Engineer: The binder covers a helix and neighbouring loops and strands on a DUF1643 domain-containing protein from Bacteroidota.

The target is: MTGQLSIFEDTSIVEAGAEISECGQYRYKLWRIWDKRKPLILWIMHNPSKADSVSDDPTINRVTDFSKRWGFGGFYVGNLFPYRETNPDILKGINIEELIPHENCLAINEMIALCDFHLLAHGNPVVNPGRWQHVAKWHYLKLTKSGNPGHPLYLKANLKPIPF

The starting minibinder, which receives all the mutations, is: QIPDLFDPFDKKDFKRYRKLVLEYFEKRGIDVDDLFRSGDRDLRDLLRSFLRAFVSDGGFSGDPELWALVIKFLRQVVRYFRRN

Backbone model:
Amino acid sequence: MTGQLSIFEDTSIVEAGAEISECGQYRYKLWRIWDKRKPLILWIMHNPSKADSVSDDPTINRVTDFSKRWGFGGFYVGNLFPYRETNPDILKGINIEELIPHENCLAINEMIALCDFHLLAHGNPVVNPGRWQHVAKWHYLKLTKSGNPGHPLYLKANLKPIPF
Amino acid sequence: QIPDLFDPFDKKDFKRYRKLVLEYFEKRGIDVDDLFRSGDRDLRDLLRSFLRAFVSDGGFSGDPELWALVIKFLRQVVRYFRRN
């Protein structure tokens, strides 16, 4: 019991959670909030990993560091593909309707409304996710060679968001 | 640091967006006021209920201007709950 909550007990986290489908295959939302008086940022990533351990996720740790450095009070994470899979190449063999259930569209729009700042950071999609039609003032940290918003892992810590 | 990017609640925008959204839902027989009658509901549950009602009425049917209006309205709702 105590060990399962250690990451929340060691910080000023006042709210944390995830929205996972009943079957466990999809994660639509993940959030961490440490100061409700400050703005919230939405990060759109590629897809969640299959791992469900209580240990730190390097990507989530990186997102936390950036969000705090920029002055946000918390974040939400959404995904192009809510399909939980550690190796994204596996998604290539899966039907697009199975990769992106309708619920993901609802989840992304909920998070757009909840957040004050909106950032794409999904890297190069392994399959065509379809047209990105979610309305917000989107930002990125760095573009890949193909022109996609780069993933935050291993990017310089001093980067700041750039509007599209 | 990006502290000055936060847009505050705007009562004029809220009233304008609310009027347009209500006009849309009135034509379809959906009572939007019931969704916002009190502040004792969890904000996430409120947003989910509203968006599900809008989506099941066909609100995602390829009208990006209407969708943008709905999102602008919901963001004002969020700002109101977060600042009050």

Analyst: Every structure and binding change here is computed, reflecting how a prediction model rates each variant's interface; nothing is measured.

Engineer: True or false: threonine in place of Val78 weakens predicted binding.

Analyst: True, it weakens. Val78, on the binder's fourth helix, rests against target Ala113 and Leu114, and the variant cannot be placed reliably. A hydroxyl probably suits that nonpolar patch poorly.

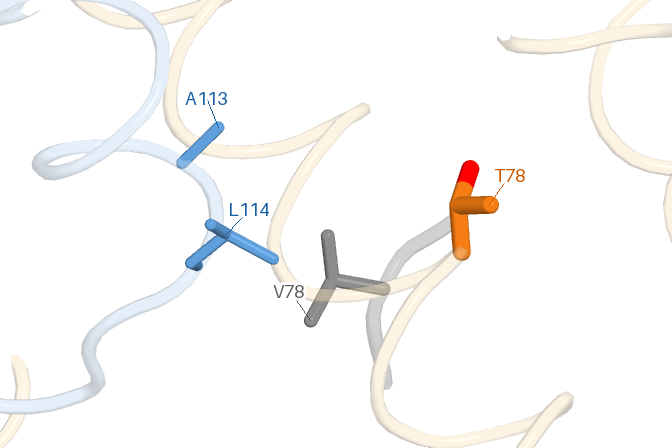
Threonine (orange) in place of Val78 (gray), overlaid near target Ala113 and Leu114 (blue). Here and below, any dashes link polar atoms that lie close in one sampled model; the description keeps to bonds found in a majority of the models.

Engineer: Do threonine in place of Ile2, leucine in place of Phe6 and aspartate in place of Leu51 weaken binding?

Analyst: Yes, in the prediction. Originally Ile2 meets target Trp70, Phe6 target Pro39, and Leu51 target Asn109 and Glu110. The new pose is uncertain. Aspartate might repel Glu110, but no mutation is isolated.

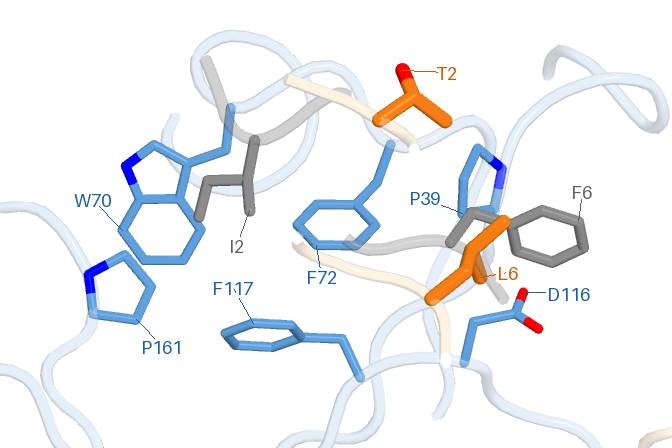
Threonine in place of Ile2 and leucine in place of Phe6, overlaid near target Trp70 and Pro39.

Engineer: So if I introduce asparagine in place of Leu5, does binding go down?

Analyst: Yes, predicted binding drops sharply. This loop leucine touches target Phe117; asparagine leaves no dependable pose. The nonpolar side chain may support that contact or the loop's shape.

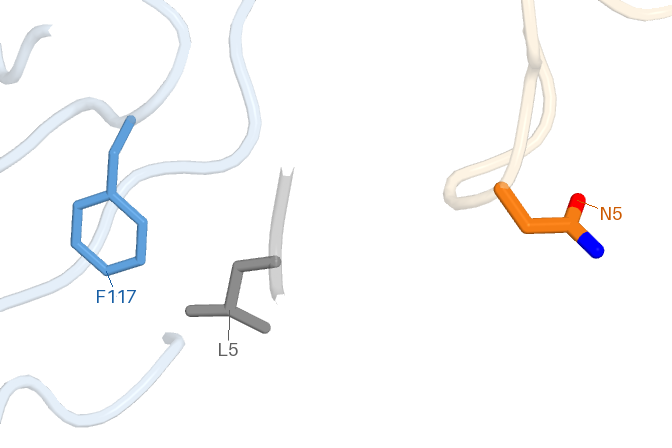
Asparagine in place of Leu5, overlaid near target Phe117.

Engineer: True or false: glutamate in place of both Arg48 and Val78 weakens binding.

Analyst: True, it is predicted to be far weaker, with placement unclear. Arg48, on the third helix, forms salt bridges with target Glu19 and Glu110, which glutamate would likely repel. The other mutation puts charge beside target Leu114. Either could hurt.

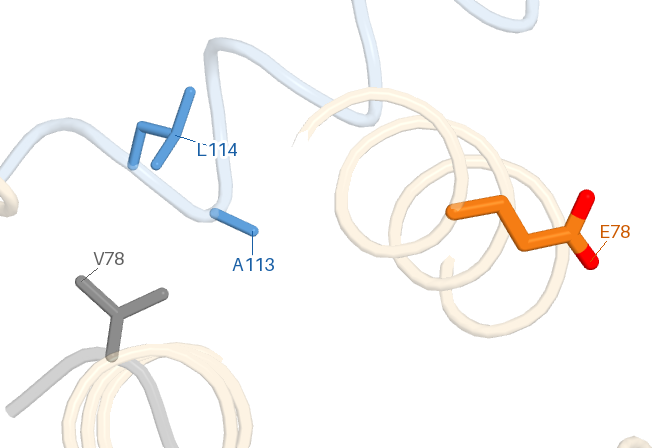
Glutamate in place of Val78, overlaid near target Ala113 and Leu114.

Engineer: Does glutamine in place of Arg75 weaken binding?

Analyst: No, it strengthens predicted binding, and this becomes the current lead. Both side chains touch target Ala113, so the local contact doesn't explain it. Elsewhere, binder Pro3 gains target Pro39, Phe72 and Phe117, while binder Leu5 leaves Phe117 and Ile2 loses its backbone hydrogen bond to target Trp70.

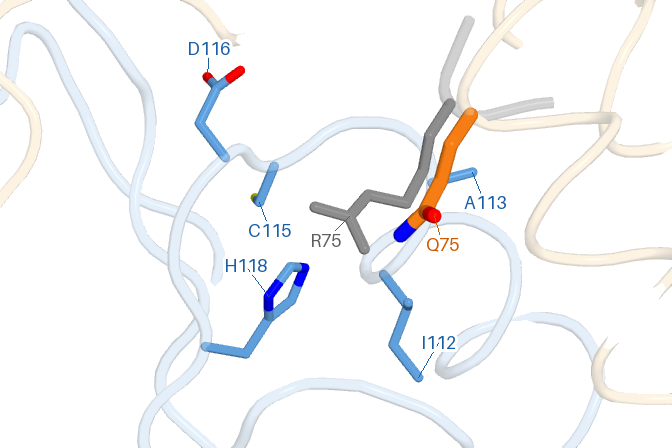
Glutamine in place of Arg75, near target Ile112 and Ala113.

Engineer: If I add leucine in place of Phe6, aspartate in place of Val55 and histidine in place of Trp67, does binding fall?

Analyst: No, predicted binding rises, and all three carry forward. Asp55 adds a hydrogen bond to target His102, which valine's side chain cannot make. His67 hydrogen-bonds to target Asn109, which tryptophan only touches in the preceding lead. Leu6 keeps target Pro39 and Asp116 but releases Arg37 and Lys38. The polar pairings may help, though credit cannot be divided.

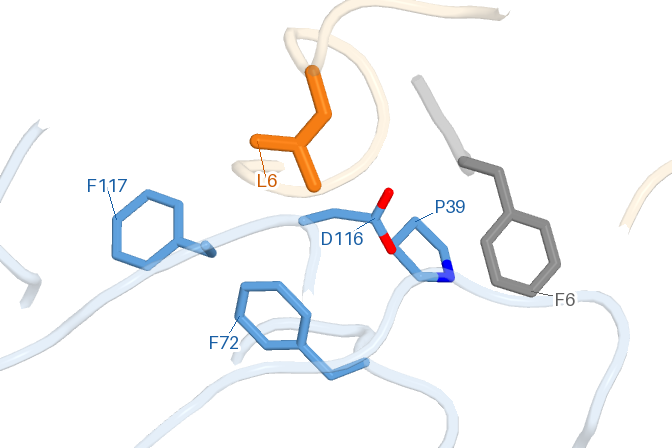
Leucine in place of Phe6, overlaid near target Pro39 and Asp116.

Engineer: True or false: alanine in place of Pro3 with isoleucine in place of Leu47 weakens binding.

Analyst: False, modelled binding strengthens, making this the current lead. Ala3 gains a backbone hydrogen bond with target Trp70, plausibly because it has the amide hydrogen proline lacks. Ile47 retains target Glu110 and Leu114 but loses Ala113. Either mutation could contribute.

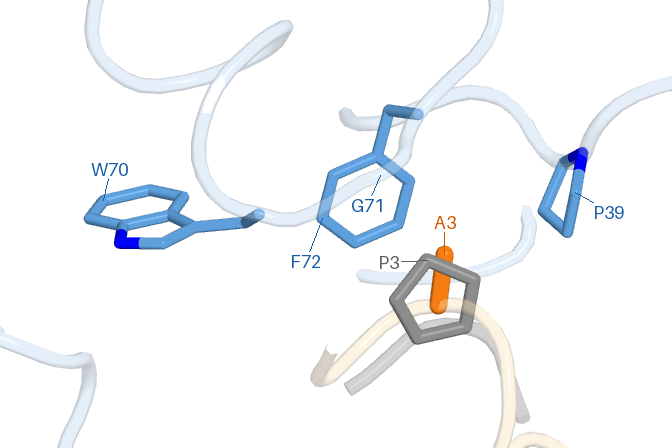
Alanine in place of Pro3, near target Trp70, Gly71 and Phe72.

Engineer: Do leucine in place of Gln1, glutamine in place of Leu51 and asparagine in place of Arg82 weaken binding?

Analyst: Yes, the predicted loss is large, with no trustworthy pose. In the current lead, Gln1 hydrogen-bonds to target Arg69's backbone, Leu51 lies against the target helix, and Arg82 reaches target Asp116 and the Lys38 backbone. Short, neutral asparagine cannot keep the Asp116 salt bridge, one of several possible causes.

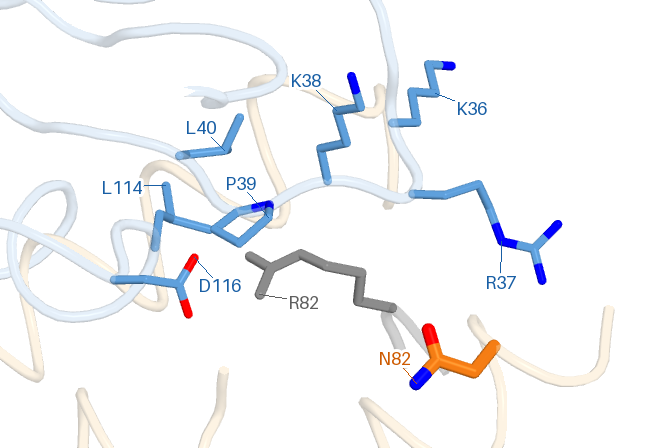
Asparagine in place of Arg82, overlaid near target Lys38 and Asp116.

Engineer: So with serine in place of Gln1 and alanine in place of Asp40, does binding go down?

Analyst: No, it is predicted to go up, and both stay. Ser1 loses that backbone bond and only grazes target Trp70 and Gly71. Binder loop position 40 has no consistent partner either way. Binder Ile71 gains target Val135, but the contacts offer no clear explanation.

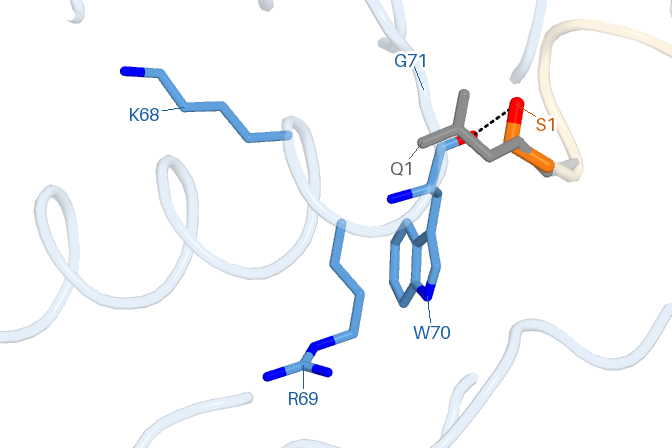
Serine in place of Gln1, near target Arg69, Trp70 and Gly71.

Engineer: True or false: tyrosine in place of Ser61 weakens binding.

Analyst: False; predicted binding barely shifts, so serine stays. Tyrosine brings this previously unengaged loop position against target Gln133, while binder Ile71 loses target Val135, perhaps an even trade.

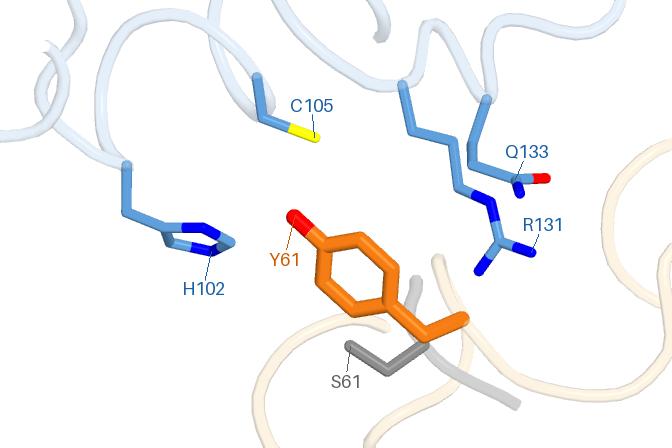
Tyrosine in place of Ser61, near target Gln133.

Engineer: Do phenylalanine in place of Leu6, glutamate in place of Arg52 and serine in place of Ile71 weaken binding?

Analyst: Yes, severely in the model, and the pose becomes unreliable. Leu6 normally nestles among target Pro39, Phe72 and Phe117, Arg52 pairs with target Glu103, and Ile71 touches target Val135. Charge reversal and lost nonpolar contact are both plausible causes.

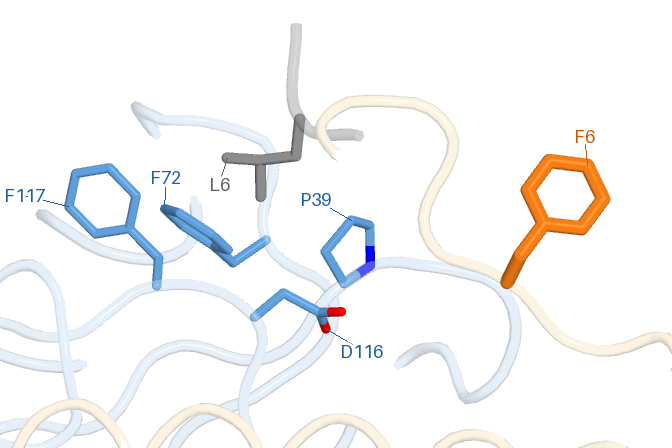
Phenylalanine in place of Leu6, overlaid near target Pro39, Phe72 and Phe117.

Engineer: If I introduce asparagine in place of Asp55, arginine in place of Val78 and glutamine in place of Arg82, does binding drop?

Analyst: Yes, predicted binding falls steeply. Arg78 gains a salt bridge to target Asp116 and hydrogen bonds to the target backbone. However, Gln82 loses its own bridge to Asp116, and Asn55 lets go of target His102. The new bonds apparently cannot compensate.

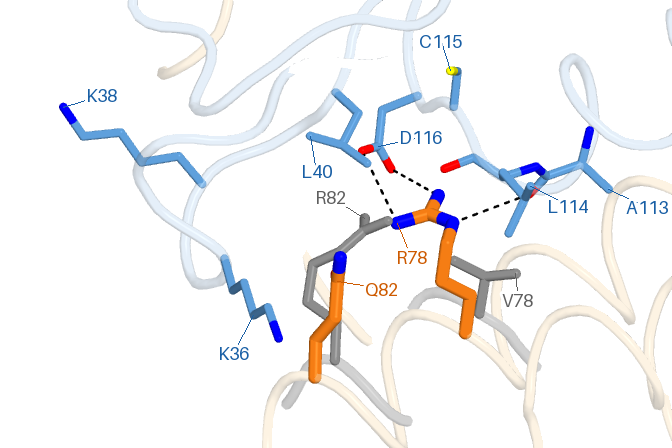
Arginine in place of Val78 and glutamine in place of Arg82, near target Leu114 and Asp116.

Engineer: True or false: phenylalanine in place of Leu51, tyrosine in place of Leu74 and lysine in place of Arg79 weaken binding.

Analyst: True, computed binding is weaker. Phe51 additionally reaches target Ala113, but Tyr74 now only brushes it, and Lys79 loses arginine's salt bridge to target Asp116. Binder Arg48 also loses its bridge to target Glu110. The larger rings may disturb the fit.

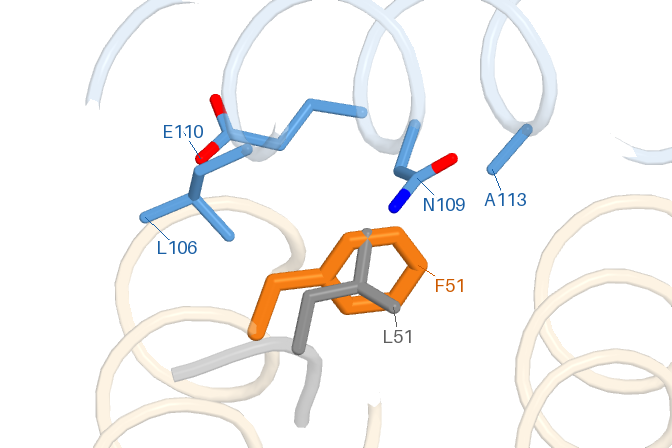
Phenylalanine in place of Leu51, near target Asn109, Glu110 and Ala113.

Engineer: Does phenylalanine in place of Ala68 weaken binding?

Analyst: No, predicted binding looks unaffected, and the current lead stands. Both residues merely skim target Val135, suggesting this fourth-helix position gains little from bulk.

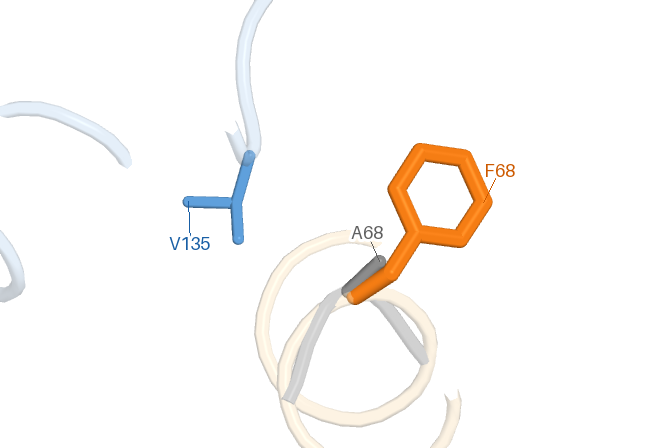
Phenylalanine in place of Ala68, near target Val135.

Engineer: So with asparagine in place of Ser1, leucine in place of Ile2 and lysine in place of Asp34, does binding go down?

Analyst: No, predicted binding goes up, and all three are kept. Asn1 sits more fully against target Trp70 and Gly71. Leu2 keeps isoleucine's contacts and adds target Phe72. Position 34, on the binder's second helix, has no steady contact either way. A snugger N-terminus is a plausible, unproven reason.

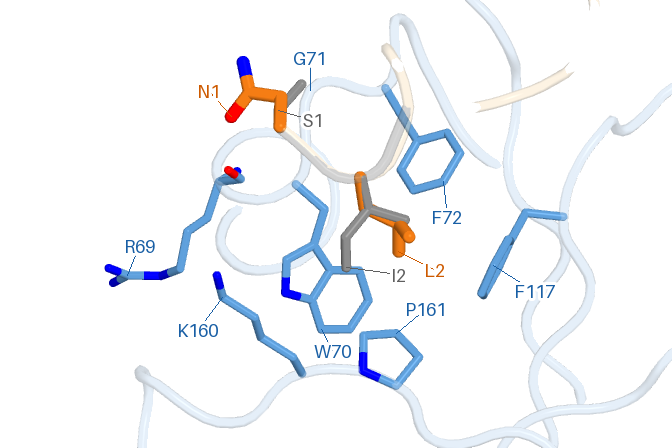
Asparagine in place of Ser1 and leucine in place of Ile2, near target Trp70 and Phe72.

Engineer: Which design comes out best?

Analyst: That variant, predicted to bind far better than the start: NLADLLDPFDKKDFKRYRKLVLEYFEKRGIDVDKLFRSGARDLRDLIRSFLRAFDSDGGFSGDPELHALVIKFLQQVVRYFRRN

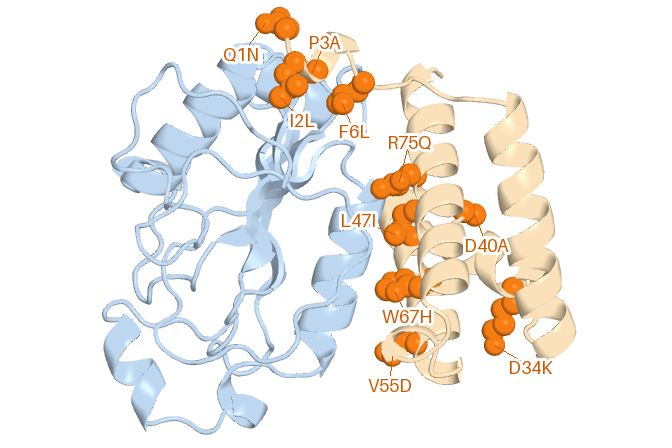
The final complex, with target pale blue, binder pale orange and changed side chains as orange spheres.

Engineer: What does this target want from a binder?

Analyst: The predictions favor binder Leu2, Ala3 and Leu6 against the nonpolar patch around target Phe72, with backbone hydrogen bonds to Trp70. Along the target helix, they favor aliphatic side chains at binder positions 47, 51, 74 and 78, flanked by hydrogen-bonding Asp55, His67 and Gln75. Binder arginines 44, 48, 79 and 82 meet target Glu15, Glu19, Glu110 and Asp116.

Single mutations argue against polar replacements for binder Leu5 and Val78. Less directly, combinations argue against reversing or removing those arginines' charges, or making binder position 51 polar or aromatic.